Q: An arginine juts from a loop of the Gfa-like protein of Sandaracinus amylolyticus, at the site facing an 88-residue minibinder.

The target sequence is: MSASGSSSVHGRGRCLCGAVSYEVRAPMREISFCHCGMCRRVHSYAGAYTTAIADSIVLHDPSGALRWYRSSDEVQRGFCSTCGTMLFWQHDASKVRGVTAGSLEAPTGLRAGMHIHVADKGDWYEIPDDGLERRQGSFA

The starting binder is: QLLEAFIKFMEKLAELDPEKKEELKEFIKEHEESLKKYEGDPEEFVQYMILILSENPKFRDFSDELIEKYKENNPEFKYALLESVANQ

Modelled complex:
């Protein structure tokens, strides 16, 4: 994928403190809210994610603050080690990368599209009646 | 149109199983409205197609093959795909 040299920027984002920032230079999909147990622990509700071609994400991290936590055998989660902001989700075998919606600068040009893994939602909240599709498992 | 153009290039992948090809057509048709957002830019169309395929585990091996052929070491494939989309 020839992401560097792409003619358009589809989005920009940063962690809370600004030590890590990025540009996305290819289309992103609509936002999903993931209610799986891991996302609930990481984000304290649901994980709000888009995805983009991994090579289209141009990282700016001059202080080396981005760190990766291996949350399962196949998945790593990128975060700013200075402020704790979760930024990325990466499956080892995949050429696409999850990007946290909250780290994107507005206007994002994106809309929420669905809730996934709703079978695993926390017992302390209800998903609002927001008209979005709800899937018991993943996208497929 | 864009779907038909993309399917023609997939025939060059030689190893597609007829059942897999049919599943792919159905998958792409389900995303037709989203793909239409990018029909004015062949590169973005291909990028978005690869994105939605790569997220689905059913098509991950196929999308990895497309990415490999789309990259620098297969410029003939990239050129032919972009030309097909642009001529639609």
């Amino acid at each position: 994928m020839s992401a560097s040299g792409s003619s358009s920027v589809h989005g920009r984002g940063r962690c809370l403190c600004g030590a890590v920032s990025y540009e996305v230079r290819a289309p992103m999909r609509e936002i999903s809210f993931c209610h799986c147990g891991m996302c609930r622990r990481v984000h304290s509700y649901a994980g709000a994610y888009t995805t983009a071609i991994a090579d289209s994400i141009v990282l700016h991290d001059p202080s080396g603050a981005l760190r990766w936590y291996r949350s399962s055998d196949e998945v790593q989660r990128g975060f700013c080690s200075t402020c704790g902001t979760m930024l990325f989700w990466q499956h080892d075998a995949s050429k696409v990368r999850g990007v946290t919606a909250g780290s994107l600068e507005a206007p994002t040009g994106l809309r929420a599209g669905m809730h996934i893994h709703v079978a695993d939602k926390g017992d302390w909240y209800e998903i609002p009646d927001d008209g979005l599709e709800r899937r018991q498992g993943s996208f497929a | 149109q864009l779907l038909e153009a993309f399917i023609k290039f997939m025939e060059k992948l030689a190893e597609l199983d007829p059942e897999k090809k049919e599943e792919l057509k159905e998958f792409i048709k389900e995303h037709e409205e989203s793909l239409k957002k990018y029909e004015g830019d062949p590169e973005e169309f291909v990028q978005y197609m690869i994105l939605i395929l790569s997220e689905n585990p059913k098509f991950r091996d196929f999308s990895d093959e497309l990415i490999e052929k789309y990259k620098e070491n297969n410029p003939e494939f990239k050129y032919a795909l972009l030309e097909s989309v642009a001529n639609q």

How do they meet?

A: Mainly through binder helix 3, which lies against that arginine, Arg29, and target His10, Pro27 and Thr51. All structures and outcomes here are computed predictions, untested by experiment.

Q: Binder Glu30 and Glu33, on helix 2, have no steady target contacts. Is binding preserved with p.Glu30Phe + p.Glu33Arg?

A: Preserved and improved, in the prediction, so this becomes the baseline. Phe30 packs against target Glu30, Gly113, Met114 and Phe139, while Arg33 forms a salt bridge with target Glu30 despite lying near target Arg111. Engaging helix 2 probably helps, though neither mutation can take sole credit.

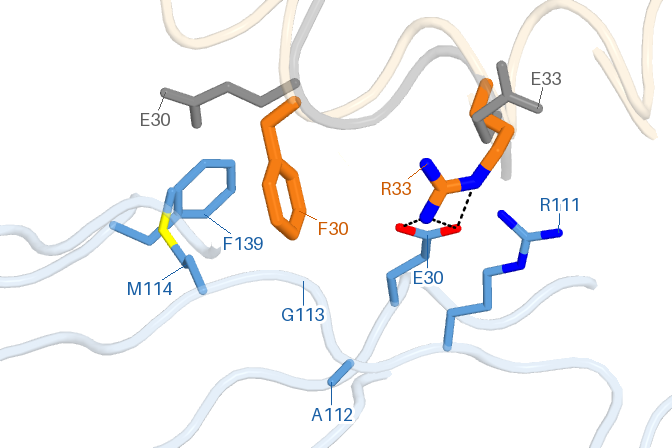
The p.Glu30Phe + p.Glu33Arg sites, with old side chains gray, new ones orange, and target residues including Glu30, Arg111, Met114 and Phe139 blue. Each close-up shows one of several predicted models, with close polar atoms joined by dashes; the text counts only contacts that most of the models share.

Q: Binder Pro75 sits in a loop with no lasting target contact. Could p.Pro75Leu boost affinity?

A: No, predicted binding stays level, and the baseline stands. Leucine finds no partner either.

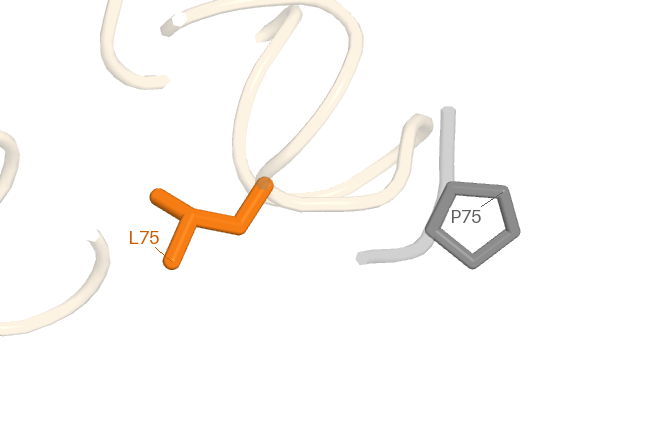
The p.Pro75Leu site, with no target residue nearby.

Q: Binder His31 touches target Arg29 and Phe139, while Glu55 salt-bridges target Arg29 and hydrogen-bonds to target Thr51. Does p.His31Gln + p.Glu55Phe outperform the baseline?

A: No, it is predicted to underperform badly. Gln31 only grazes target Phe139. Phe55 rests against target Arg29, Thr51 and Phe139, but packing probably cannot replace the lost polar bonds. Either mutation may contribute.

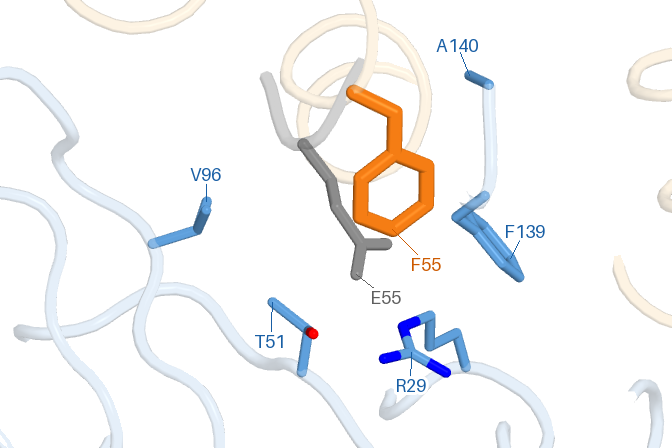
The p.Glu55Phe site with target Arg29, Thr51 and Phe139.

Q: Binder Lys37 brushes target Gly109, and Asp64, on helix 4, brushes target Lys95. True or false: p.Lys37Arg + p.Asp64Lys weakens binding.

A: False; computed binding barely shifts, and neither mutation is kept. Arg37 hydrogen-bonds to the backbone of target Gly109, while Lys64 has no steady partner.

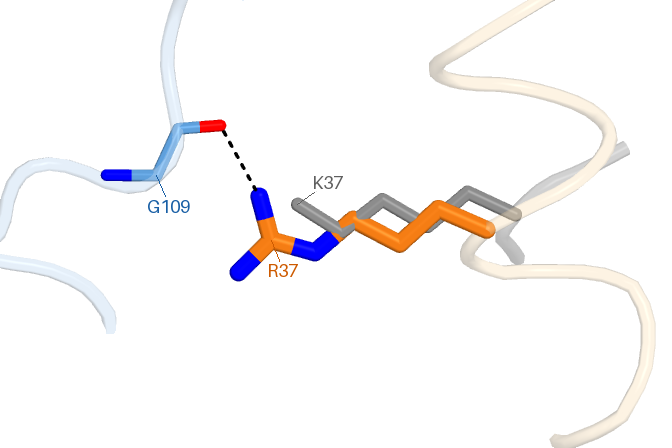
The p.Lys37Arg site with target Gly109.

Q: Binder Glu26, on helix 2, salt-bridges target Arg135. Does binding survive p.Glu26Arg?

A: It is predicted to improve, making this the new baseline. Arg26 salt-bridges target Glu133 and packs against both Glu133 and Arg135. Replacing an acid with a side chain that can lie against Glu133 may outweigh repulsion from Arg135.

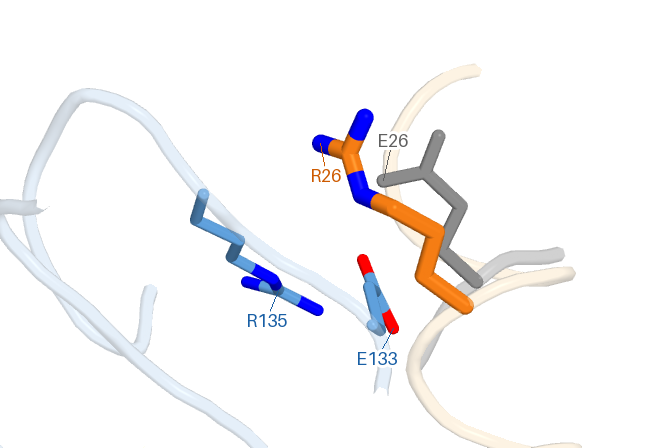
The p.Glu26Arg site with target Glu133 and Arg135.

Q: Binder Tyr48, on helix 3, rests against target Pro27 and Arg29. Could p.Tyr48Phe strengthen binding?

A: No, modelled binding stays level, so tyrosine remains. Phenylalanine keeps the same contacts, suggesting that the ring matters more than its hydroxyl.

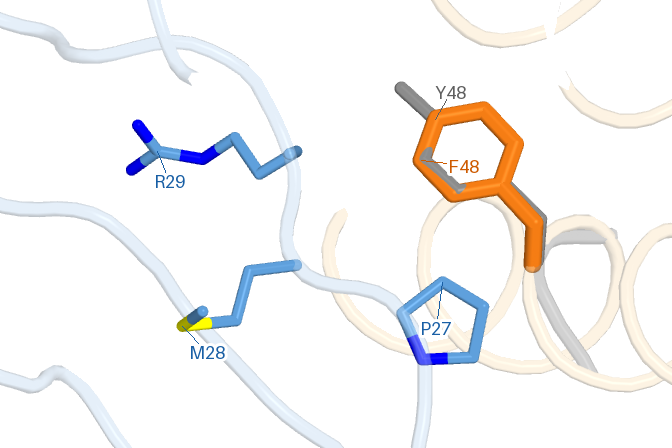
The p.Tyr48Phe site with target Pro27, Met28 and Arg29.

Q: Binder Leu51 nestles among target Met28, Thr51, Ala52 and Val96, and Asp64 now salt-bridges target Lys95. Does p.Leu51Ile + p.Asp64Glu beat the baseline?

A: No, this candidate is predicted to bind less well. Ile51 touches target Arg29, Thr51 and Ala52 but loses Met28 and Val96, and Glu64 loses the bridge. Branching nearer the backbone may fit this patch poorly, though the two effects are not separated.

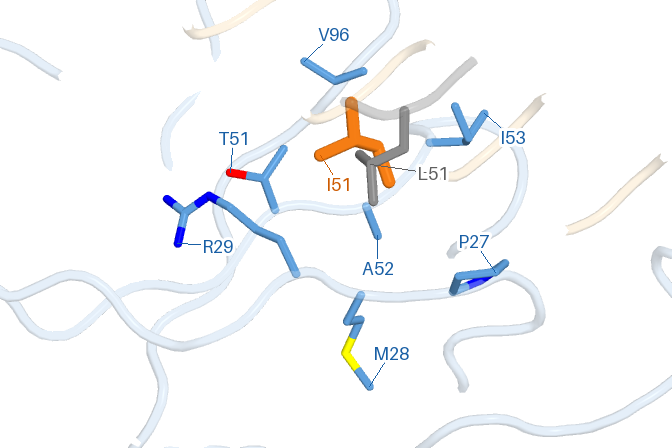
The p.Leu51Ile site with target Met28, Thr51, Ala52 and Val96.

Q: Binder Arg33 pairs with target Glu30, and Tyr48 covers target Pro27 and Arg29. True or false: p.Arg33Glu + p.Tyr48Gly makes a weaker binder.

A: True, far weaker in the prediction. No reliable bound arrangement emerges, so the new contacts are unknown. Repulsion from target Glu30, loss of the ring and a helix loosened by glycine are all plausible causes.

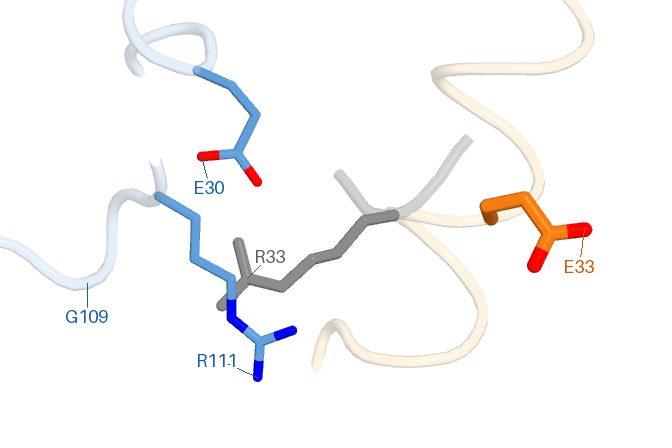
The p.Arg33Glu site, overlaid on the earlier pose, with target Glu30, Gly109 and Arg111.

Q: Binder Arg26 bridges to target Glu133 and leans on target Arg135. Is binding preserved with p.Arg26Ile?

A: Yes, predicted binding is essentially preserved, and Arg26 stays. Isoleucine still packs against target Glu133, so the salt bridge itself seems dispensable.

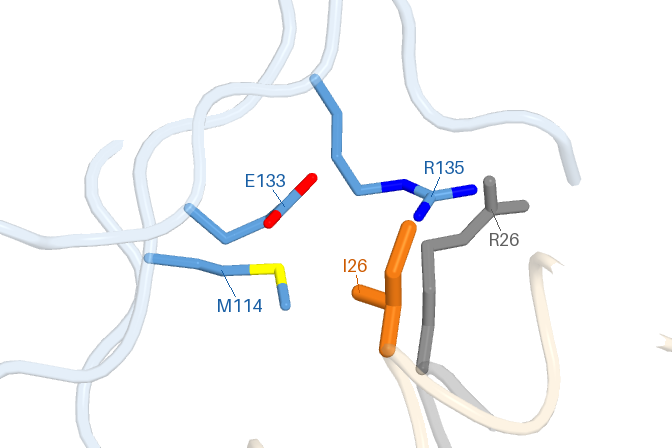
The p.Arg26Ile site with target Met114, Glu133 and Arg135.

Q: Binder Glu23, on helix 2, salt-bridges target Arg135. Could p.Glu23Arg raise affinity?

A: No, it is expected to reduce binding. Arg23 makes no stable contact, probably because reversing the charge turns attraction to target Arg135 into repulsion.

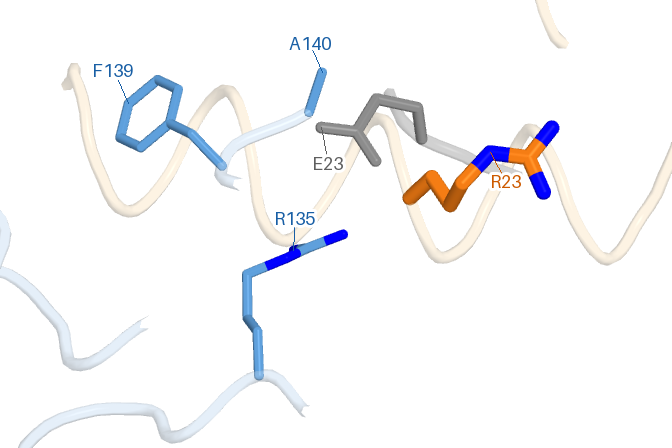
The p.Glu23Arg site with target Arg135, Phe139 and Ala140.

Q: Binder Glu55 bonds with target Arg29 and Thr51 and also touches target Phe139. Does p.Glu55Ala outperform the baseline?

A: No, it underperforms in the prediction. Alanine merely grazes target Ala140. As a lone mutation, it suggests that the acid's salt bridge, hydrogen bond and packing together support the interface.

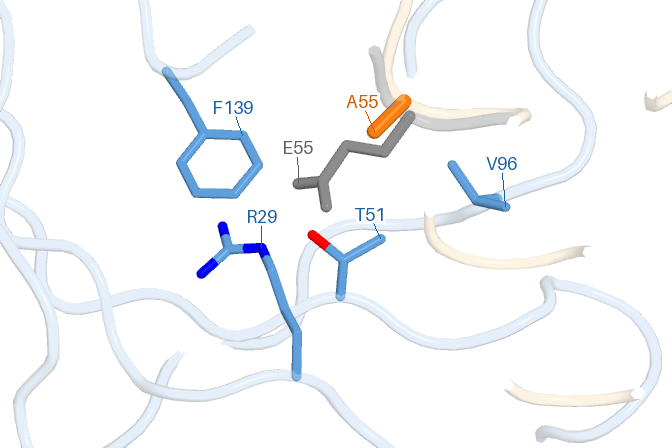
The p.Glu55Ala site with target Arg29, Thr51 and Phe139.

Q: Binder Leu51 sits between target Met28 and Val96, and loop residue Asn56 touches target Ala140. True or false: p.Leu51Val + p.Asn56Gly weakens binding.

A: True, computed binding weakens. Val51 contacts target Arg29, Thr51, Ala52 and Ile53 but, like isoleucine, misses Met28 and Val96. Leucine's reach probably matters, although Gly56 also loses its contact.

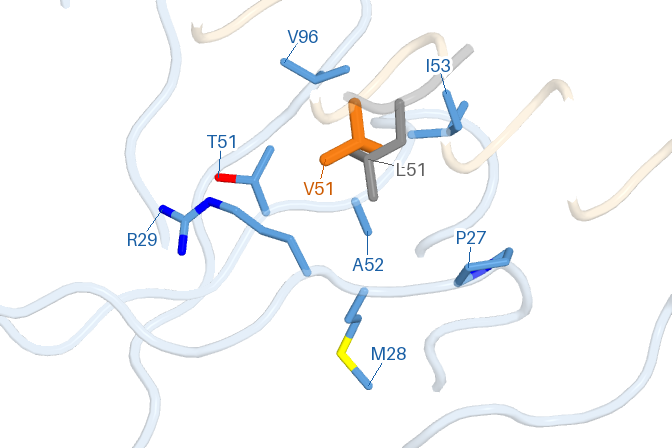
The p.Leu51Val site with target Met28, Thr51, Ile53 and Val96.

Q: Binder Arg26 pairs with target Glu133, and Glu44, on helix 3, hydrogen-bonds to target His10. Does binding hold up with p.Arg26Gln + p.Glu44Asn?

A: No, predicted binding is reduced. Asn44 keeps the hydrogen bond and touches target Pro27. Gln26 leaves target Glu133 and only skims target Arg135, which loses its bridge to binder Glu23. Those helix 2 losses may explain the drop, but neither mutation is isolated.

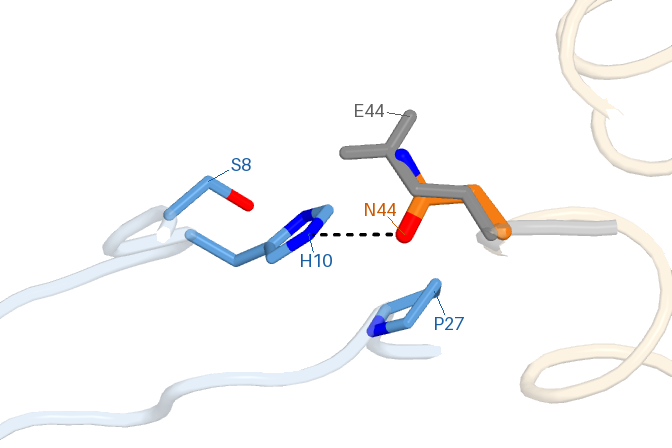
The p.Glu44Asn site with target Ser8, His10 and Pro27.

Q: Binder Glu23 and Glu55 salt-bridge target Arg135 and Arg29, respectively. Could p.Glu23Ile + p.Glu55Ser boost binding?

A: No, binding is expected to fall. The binder shifts, with Ile23 scarcely reaching target Ala140 and Ser55 just brushing target Thr51 and Val96. Removing the acids that face these arginines is the likely cost.

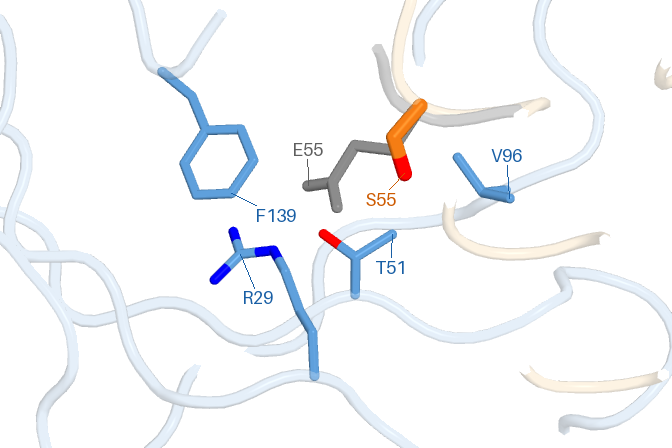
The p.Glu55Ser site with target Arg29, Thr51 and Val96.

Q: Binder Lys37, on helix 2, makes only glancing contact with target Gly109. Does p.Lys37Asn do better than the baseline?

A: No, it is predicted to do far worse. Asn37 has no steady partner, binder Glu23 loses target Arg135, and binder Phe30 loses target Arg29 and Glu30. The lysine's own faint contact does not explain so large a drop.

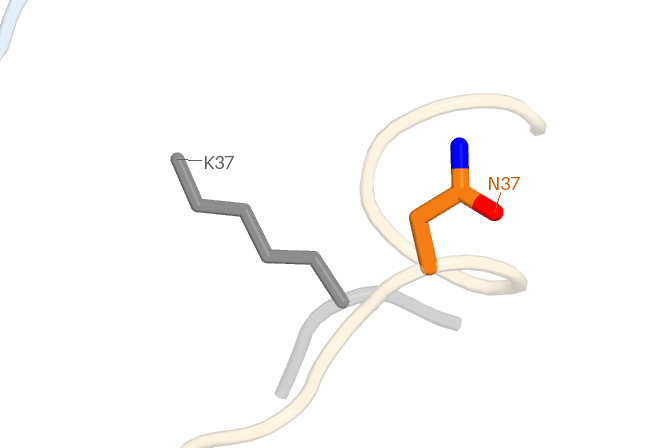
The p.Lys37Asn site, with no target residue close enough to draw.

Q: Binder Glu44 hydrogen-bonds to target His10, and Asn56 rests on target Ala140. True or false: p.Glu44Lys + p.Asn56Tyr lowers affinity.

A: True, modelled affinity falls. Lys44 still touches target His10 but without the hydrogen bond, and Tyr56 hardly meets target Ala140. Either loss could be responsible.

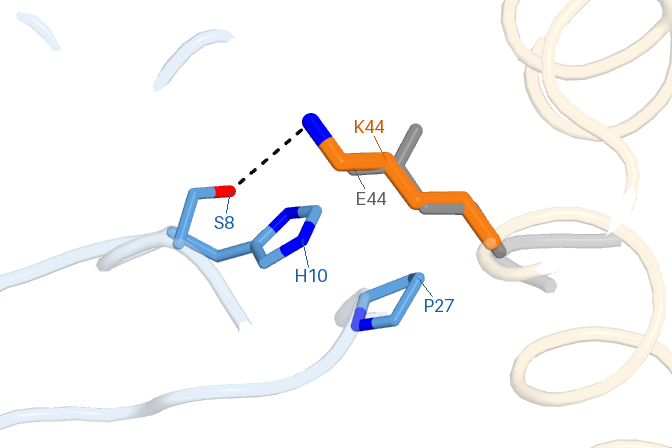
The p.Glu44Lys site with target Ser8, His10 and Pro27.

Q: Binder Gln47, on helix 3, lies against target Pro27, and Glu55 bonds with target Arg29 and Thr51. Is binding preserved with p.Gln47Phe + p.Glu55Ser?

A: No, it is predicted to decline. Phe47 spreads over target Ala26, Pro27 and Ile53, but Ser55 makes only faint contacts. Whatever the ring adds apparently fails to offset the missing acid.

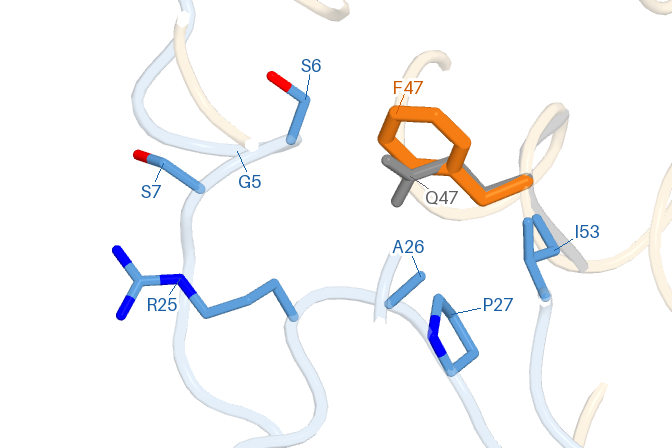
The p.Gln47Phe site with target Ala26, Pro27 and Ile53.

Q: Binder His31 touches target Arg29, and Arg33 salt-bridges target Glu30. Could p.His31Ala + p.Arg33Glu improve affinity?

A: No, predicted binding drops sharply, and the binder cannot be placed with confidence. Both candidates that restore Glu33 behave this way, hinting at repulsion from target Glu30, though each also removes a ring beside target Arg29.

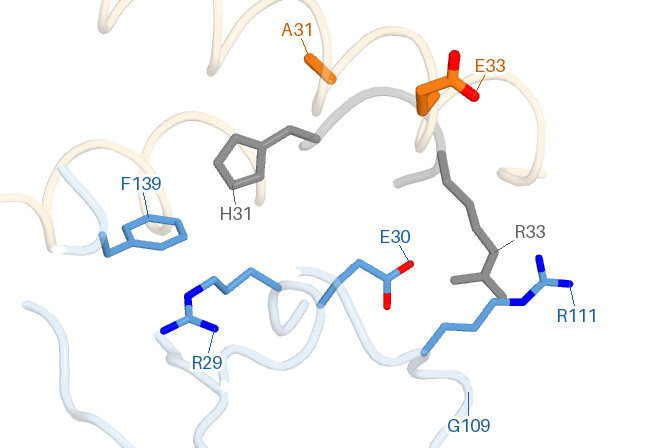
The p.His31Ala + p.Arg33Glu sites, overlaid on the earlier pose, with target Arg29, Glu30 and Arg111.

Q: Binder Ser34, on helix 2, grazes target Met28 and Glu30, while Glu55 engages target Arg29, Thr51 and Phe139. Does p.Ser34Leu + p.Glu55Asp outperform the baseline?

A: Yes, it outperforms in the prediction, and both mutations are kept. Leu34 packs against target Arg29 and Glu30. Asp55 retains the bonds to target Arg29 and Thr51 and touches target Val96. Added packing with the polar bonds intact is a plausible reason, but the credit cannot be divided.

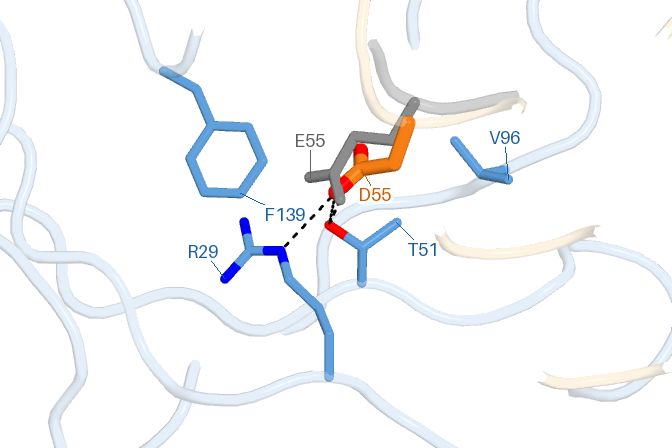
The p.Glu55Asp site with target Arg29, Thr51 and Val96.

Q: Which design is best overall?

A: The one carrying p.Glu26Arg + p.Glu30Phe + p.Glu33Arg + p.Ser34Leu + p.Glu55Asp. It is predicted to bind far better than the start, with a confidently modelled interface.

Its sequence is: QLLEAFIKFMEKLAELDPEKKEELKRFIKFHERLLKKYEGDPEEFVQYMILILSDNPKFRDFSDELIEKYKENNPEFKYALLESVANQ

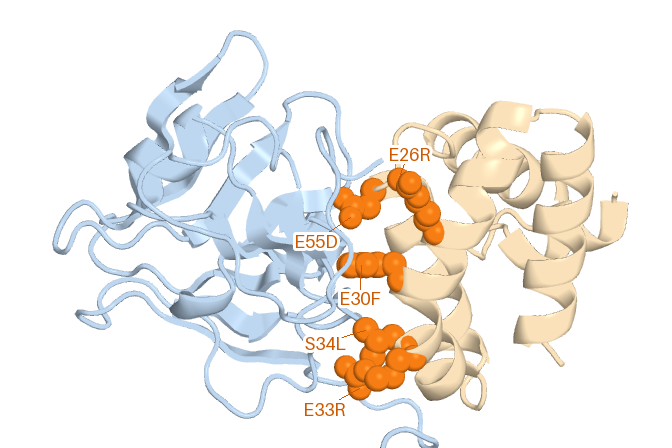
The final complex, with the target pale blue, the binder pale orange and the changed side chains as orange spheres.

Q: What does this target want from a binder?

A: The predictions favor surrounding target Arg29. On binder helix 3, that means an acid at 55 bonding to target Arg29 and Thr51, an aromatic ring at 48, and leucine at 51 reaching target Met28 and Val96, with Glu44 hydrogen-bonding to target His10.

On binder helix 2, they favor an acid at 23 for target Arg135, and arginine or isoleucine at 26 against target Glu133. Phe30, His31 and Leu34 supply packing and Arg33 pairs with target Glu30, though these are judged only in combinations.

They argue against removing the binder's acid at 23 or 55 and against asparagine at 37. Less certainly, since the mutations come in pairs, they disfavor glutamate at 33, lysine at 44, glycine at 48, and isoleucine or valine at 51.